# Editing a minibinder against the pollen allergen Phl p 11

The binder covered a surface of strands and loops on Phl p 11, a pollen allergen from Phleum pratense, where aromatic side chains lay among arginines and glutamates. It was an 84-residue minibinder that met this surface with three strands, loops and a helix. Every structure and every effect on binding described here was predicted by computation rather than measured.

Target sequence: DKGPGFVVTGRVYCDPCRAGFETNVSHNVQGATVAVDCRPFNGGESKLKAEATTDGLGWYKIEIDQDHQEEICEVVLAKSPDTTCSEIEEFRDRARVPLTSNNGIKQQGIRYANPIAFFRKEPLKECGGILQAYDLRDAPETP

Starting binder sequence: MIDINIFRDRFFVLYVDEEGRQRPLGSIPIDEETTEEDIREAAEEYIRKLEEEGIEVNLPKGESLEEAIEYVIELFARLRRRRR

The predicted pose of the binder on its target:
Amino acid sequence: DKGPGFVVTGRVYCDPCRAGFETNVSHNVQGATVAVDCRPFNGGESKLKAEATTDGLGWYKIEIDQDHQEEICEVVLAKSPDTTCSEIEEFRDRARVPLTSNNGIKQQGIRYANPIAFFRKEPLKECGGILQAYDLRDAPETP
Amino acid sequence: MIDINIFRDRFFVLYVDEEGRQRPLGSIPIDEETTEEDIREAAEEYIRKLEEEGIEVNLPKGESLEEAIEYVIELFARLRRRRR
């Protein structure tokens, strides 16, 4: 056996307020395409390792059959099936996932990536009020 | 779980529950004078404050706090290169 297998799992949602986080008007994105790309720590080009689509709750599972020591691996959004929520914004389109076996972790072979999101082109009109309920920090100005 | 990320002109610390829902714990603005060291200090300070409030900082399996911060530093570096 060349190394342990991994199952990468995570969640994709729609961020209709362009908040950078999930709100009560967000929803799961079923049928989204995500990919795992890995690149060497010392530099070099990323290479596609695997792809998957999300289920009805917005979750994906991607099987990776080799250990990727000395690499940085990310789950990256590729395609949204929802034309009303298909915008990709830098850094919210990806999440790092460690794909190496280095100790006795409770979840053998399973690696969770933090949630990633597609965006609406224009925020929903109710978003101003919704965002105030979450936090009053300097939200982006909406003319 | 805790997610540390950059979106637009802000550095975010986010909480991710077991159902994968993601909500903000805090953020700070990033401007043209912001350095990589500023981001590192902000992340460490914010995590320290969470721990003082009794909030346990849990990260994705296989990832240390140091690795999470270094990843965000890399994202910040990418942002700077793209903005020229």

Each round edited the parent sequence, meaning the best binder so far, and was compared with it.

Round 1. Gln22Thr left predicted binding essentially unchanged. In the binder's third strand, glutamine had hydrogen-bonded to target Tyr13 and Arg92 and paired with the backbone of target Glu22. The shorter threonine lost the bonds to Tyr13 and Arg92 but bonded to the Glu22 backbone and still lay against target Pro115. A new salt bridge between binder Asp3 and target Arg92 may have compensated. The edit was not kept.

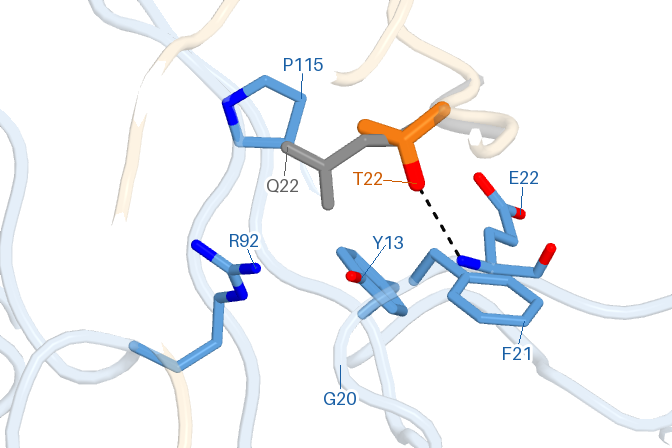
Gln22Thr near target Tyr13, Glu22, Arg92 and Pro115, with the old side chain in gray, the new one in orange and target residues in blue. Dashes in these pictures mark polar contacts in a single prediction; a bond that most other predictions lack is treated as absent in the text.

Round 2. Lys61Tyr + Tyr71Gln came out slightly behind in the prediction. Binder loop position 61 exchanged contact with target Gln107 for contact with Arg96, Val97 and Pro98. In the binder's second helix, Gln71 still touched target Arg96 but lost the tyrosine's hydrogen bond and packing with target Glu74. That loss may have mattered, although the two effects could not be separated. Both edits were dropped.

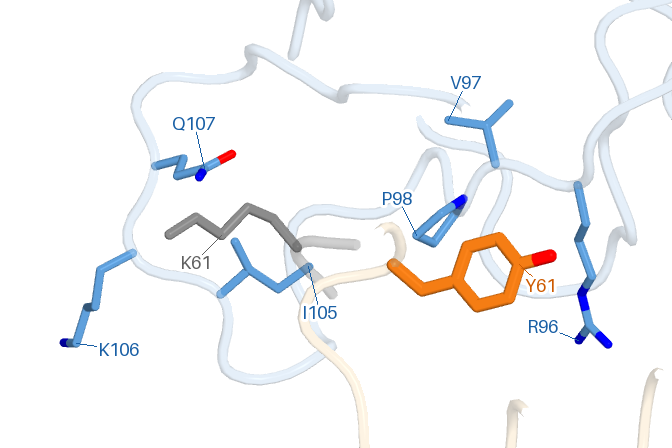
Lys61Tyr with target Arg96, Val97, Pro98 and Gln107.

Round 3. Arg21Lys + Arg78Leu was computed to be neutral. In the binder's third strand, Lys21 gained a salt bridge with target Glu22 but approached the positive target Arg11. In the second helix, Leu78 stayed against target Phe91, giving up both a salt bridge with target Glu74 and the like-charge pairings with target Arg39 and Arg94. Electrostatic gains and losses plausibly cancelled, and the parent sequence stood.

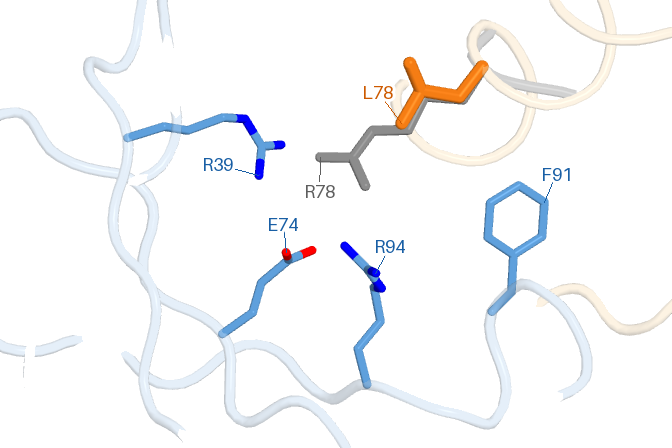
Arg78Leu with target Arg39, Glu74, Phe91 and Arg94.

Round 4. With Lys61Asn, predicted binding was improved. Where lysine had rested on target Gln107, asparagine settled against target Pro98 and Arg111 and hydrogen-bonded to the backbone of target Tyr112. A short, neutral amide probably suited this site because it could anchor the binder loop without bringing positive charge near an arginine. The edit entered the parent sequence.

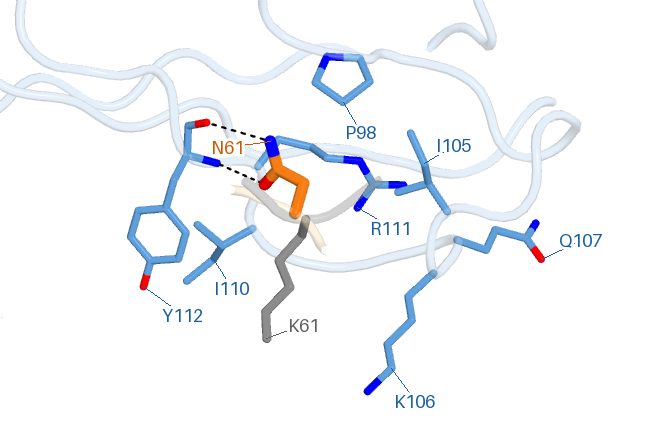
Lys61Asn with target Pro98, Gln107, Arg111 and Tyr112.

Round 5. Arg78Glu came out level in the prediction. Reversing the charge on the binder helix relieved the like-charge pairing with target Arg39 and Arg94 but created another with target Glu90, while contact with target Phe91 persisted. With both signs nearby, neither charge appeared to hold an advantage, and arginine was retained.

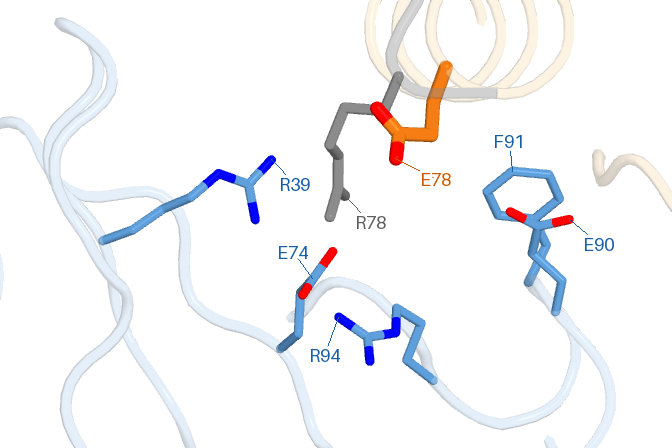
Arg78Glu with target Arg39, Glu90, Phe91 and Arg94.

Round 6. Asn5Trp + Pro60Thr was computed to be probably unfavorable. In the binder's first strand, Trp5 leaned on target Arg92, which asparagine had only grazed. In the loop, Thr60 turned glancing contacts into packing with target Tyr112 and a hydrogen bond to target Asn114. Binder Phe7 lost contact with target Arg18, but the changes were mostly gains and did not explain the result. Neither edit was carried forward.

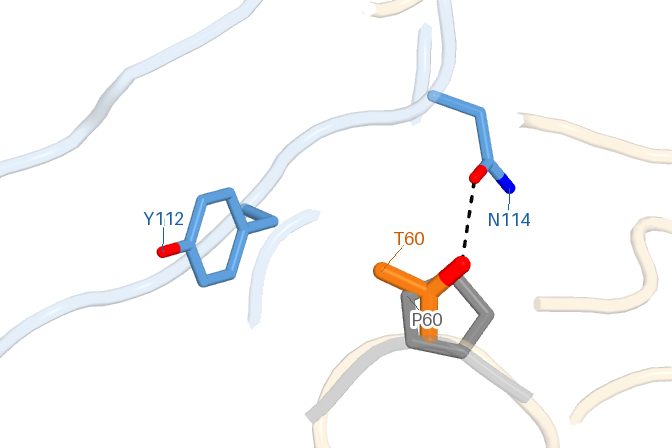
Pro60Thr with target Tyr112 and Asn114.

Round 7. Tyr71Trp was expected neither to help nor to hurt. The larger ring preserved the hydrogen bond to target Glu74 and the contact with target Arg96, and it also reached target Arg94 and Ala95. Binder Arg78, meanwhile, lost its packing against target Phe91. Either aromatic hydrogen-bond donor seemed adequate on this part of the helix, and tyrosine stayed.

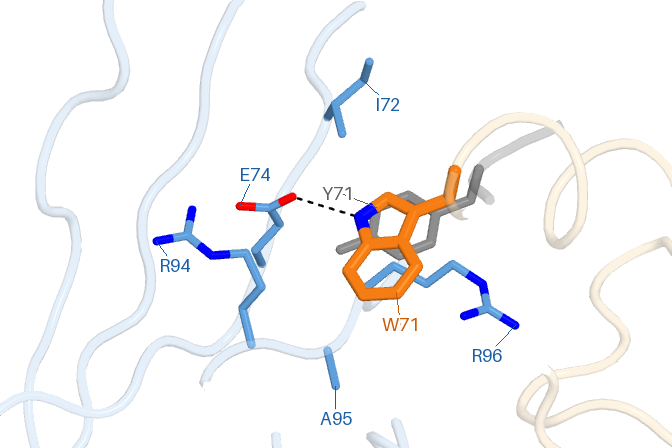
Tyr71Trp with target Glu74, Arg94, Ala95 and Arg96.

Round 8. Asn61Glu reduced predicted binding. Glutamate touched target Ile105 and Arg111 but lost the contact with target Pro98 and the hydrogen bond to the target Tyr112 backbone. Its negative charge produced no salt bridge with Arg111, suggesting that this loop position depended more on fit and hydrogen bonding than on charge. Asparagine remained in the parent sequence.

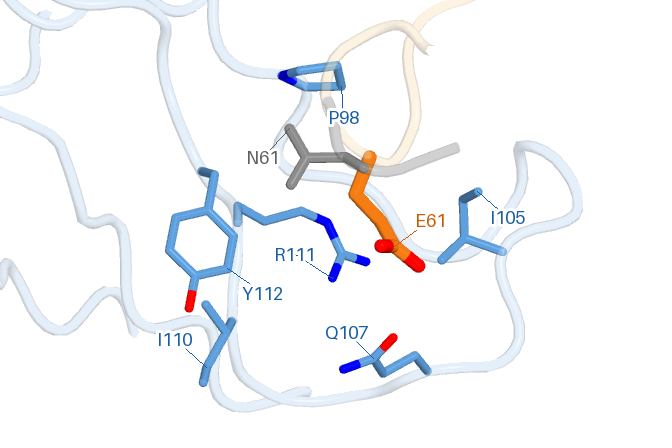
Asn61Glu with target Pro98, Ile105, Arg111 and Tyr112.

Round 9. Asn5Leu + Phe7His came out slightly ahead in the prediction. In the binder's first strand, Leu5 made fuller contact with target Arg92. Binder Phe7 had nestled among target Arg18, Ala19, Gly20, Glu89, Arg92 and Phe119; histidine kept Gly20 and Phe119 and hydrogen-bonded to the Arg18 backbone. Either the leucine's packing or the more polar ring could have supplied the small gain. Both edits were carried forward.

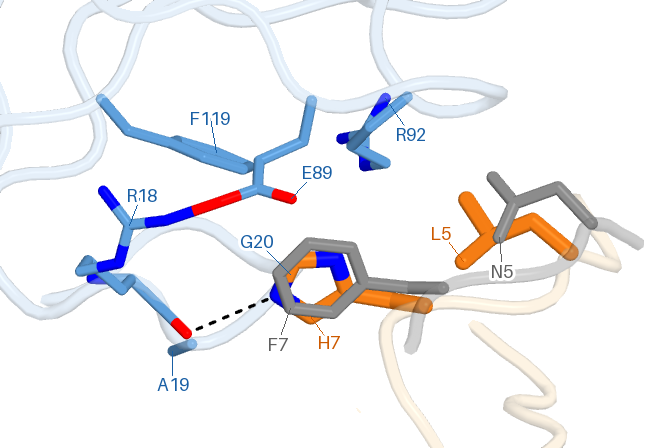
Asn5Leu + Phe7His with target Arg18, Gly20, Arg92 and Phe119.

Round 10. After Glu74Tyr in the binder's second helix, predicted binding was about the same. A salt bridge with target Arg39 became a hydrogen bond, and the ring lay against target Ile72. The added packing apparently balanced the lost charge pair, and the edit was set aside.

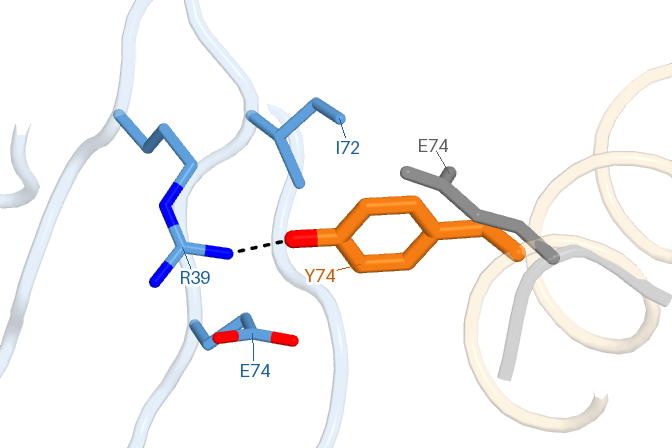
Binder Glu74Tyr with target Arg39, Ile72 and Glu74.

Round 11. Leu75Gln was expected to enhance affinity. Both side chains reached from the binder's second helix to target Phe91, and the only new contact lay elsewhere, between binder His7 and target Glu89. A polar amide may have suited the charged surroundings better, but the contacts offered no clear explanation. The edit joined the parent sequence.

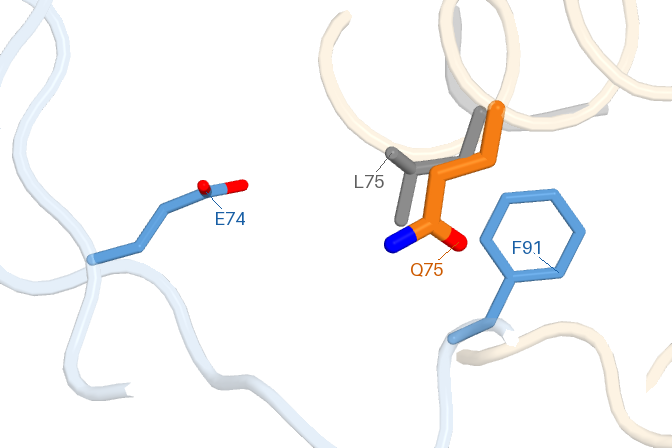
Leu75Gln with target Glu74 and Phe91.

Round 12. Asp3Glu + Glu67Ala was computed to be unfavorable. In the binder's first strand, the longer Glu3 still touched target Asn114 but no longer hydrogen-bonded to it. Helix position 67 only brushed target Arg96 before and after. The lost bond or the removal of a negative charge near that arginine could have been responsible, and both edits were discarded.

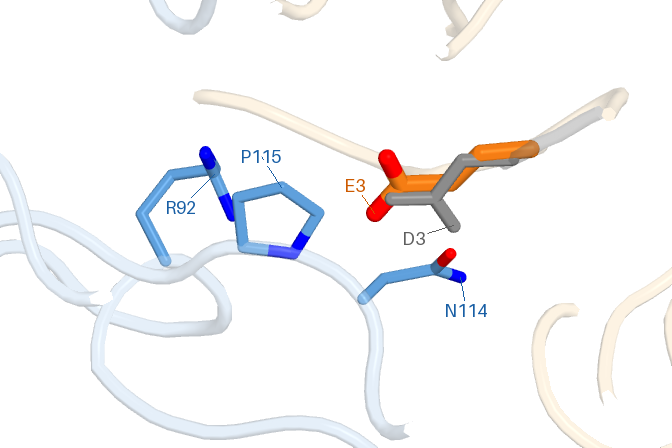
Asp3Glu with target Arg92, Asn114 and Pro115.

Round 13. Asp3Glu + Leu59Phe made no appreciable difference to predicted binding. This time binder Glu3 kept the hydrogen bond to target Asn114, while loop position 59 had no lasting contact with the target in either form. Binder Glu63 lost its contacts with target Arg96 and Pro98. Glutamate at position 3 thus seemed tolerable in this pairing, but neither edit was adopted.

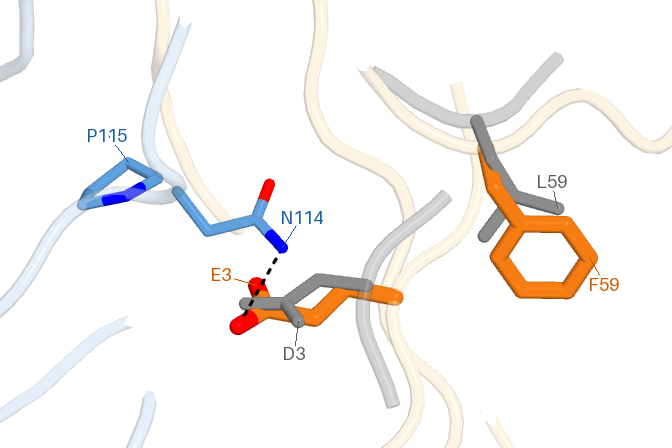
Asp3Glu + Leu59Phe with target Asn114 and Pro115.

Round 14. Asp3Glu + Gln22Thr came out about even with the parent sequence in the prediction. Binder Glu3 traded its hydrogen bond to target Asn114 for a salt bridge with target Arg92. Binder Thr22 lost the bonds to target Tyr13 and Arg92 but kept the backbone pairing with target Glu22 and lay against target Phe21 and Pro115. Neither edit was kept. The two neutral pairings of Asp3Glu pointed toward Glu67Ala as the liability in round 12, without isolating it.

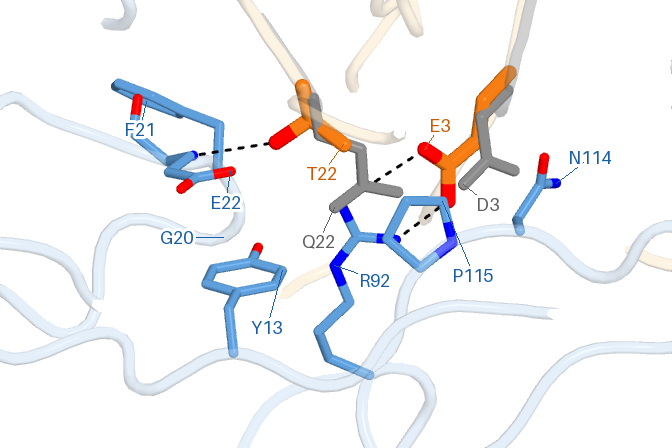
Asp3Glu + Gln22Thr with target Tyr13, Phe21, Glu22, Arg92 and Asn114.

The best design carried Asn5Leu + Phe7His + Lys61Asn + Leu75Gln. It came out far ahead of the starting binder in the prediction, and its interface was modelled with moderate confidence.

Final binder sequence: MIDILIHRDRFFVLYVDEEGRQRPLGSIPIDEETTEEDIREAAEEYIRKLEEEGIEVNLPNGESLEEAIEYVIEQFARLRRRRR

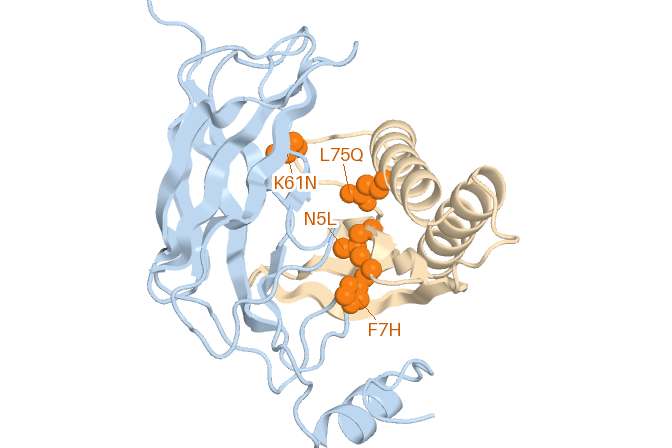
The final complex, with the target in pale blue, the binder in pale orange and the side chains that differ from the start as orange spheres.

Against this surface, the predictions favored a short, neutral amide at binder position 61, placed against target Pro98 and Arg111 and bonded to the Tyr112 backbone. They also favored glutamine over leucine at binder position 75, beside target Phe91. More slightly, and only as a pair, they favored binder Leu5 against target Arg92 and binder His7 at the backbone of target Arg18.

The rest of the modelled interface included an aromatic hydrogen-bond donor at binder position 71, facing target Glu74 and Arg96, and glutamine or threonine at position 22, alongside target Glu22. Nonpolar binder residues covered target Phe21 (Phe12, Leu14 and Pro24) and target Phe91 (Ile6 and Leu79), and binder Glu63 and Arg82 formed salt bridges with target Arg96 and Glu90, respectively, although these nonpolar and charged residues were never edited.

The predictions argued against replacing binder Asn61 with glutamate. They argued less certainly against Tyr71Gln, Glu67Ala and Asn5Trp + Pro60Thr, whose individual effects were not isolated. Larger rings at binder positions 71 and 74 and a reversed charge at position 78 brought no predicted benefit.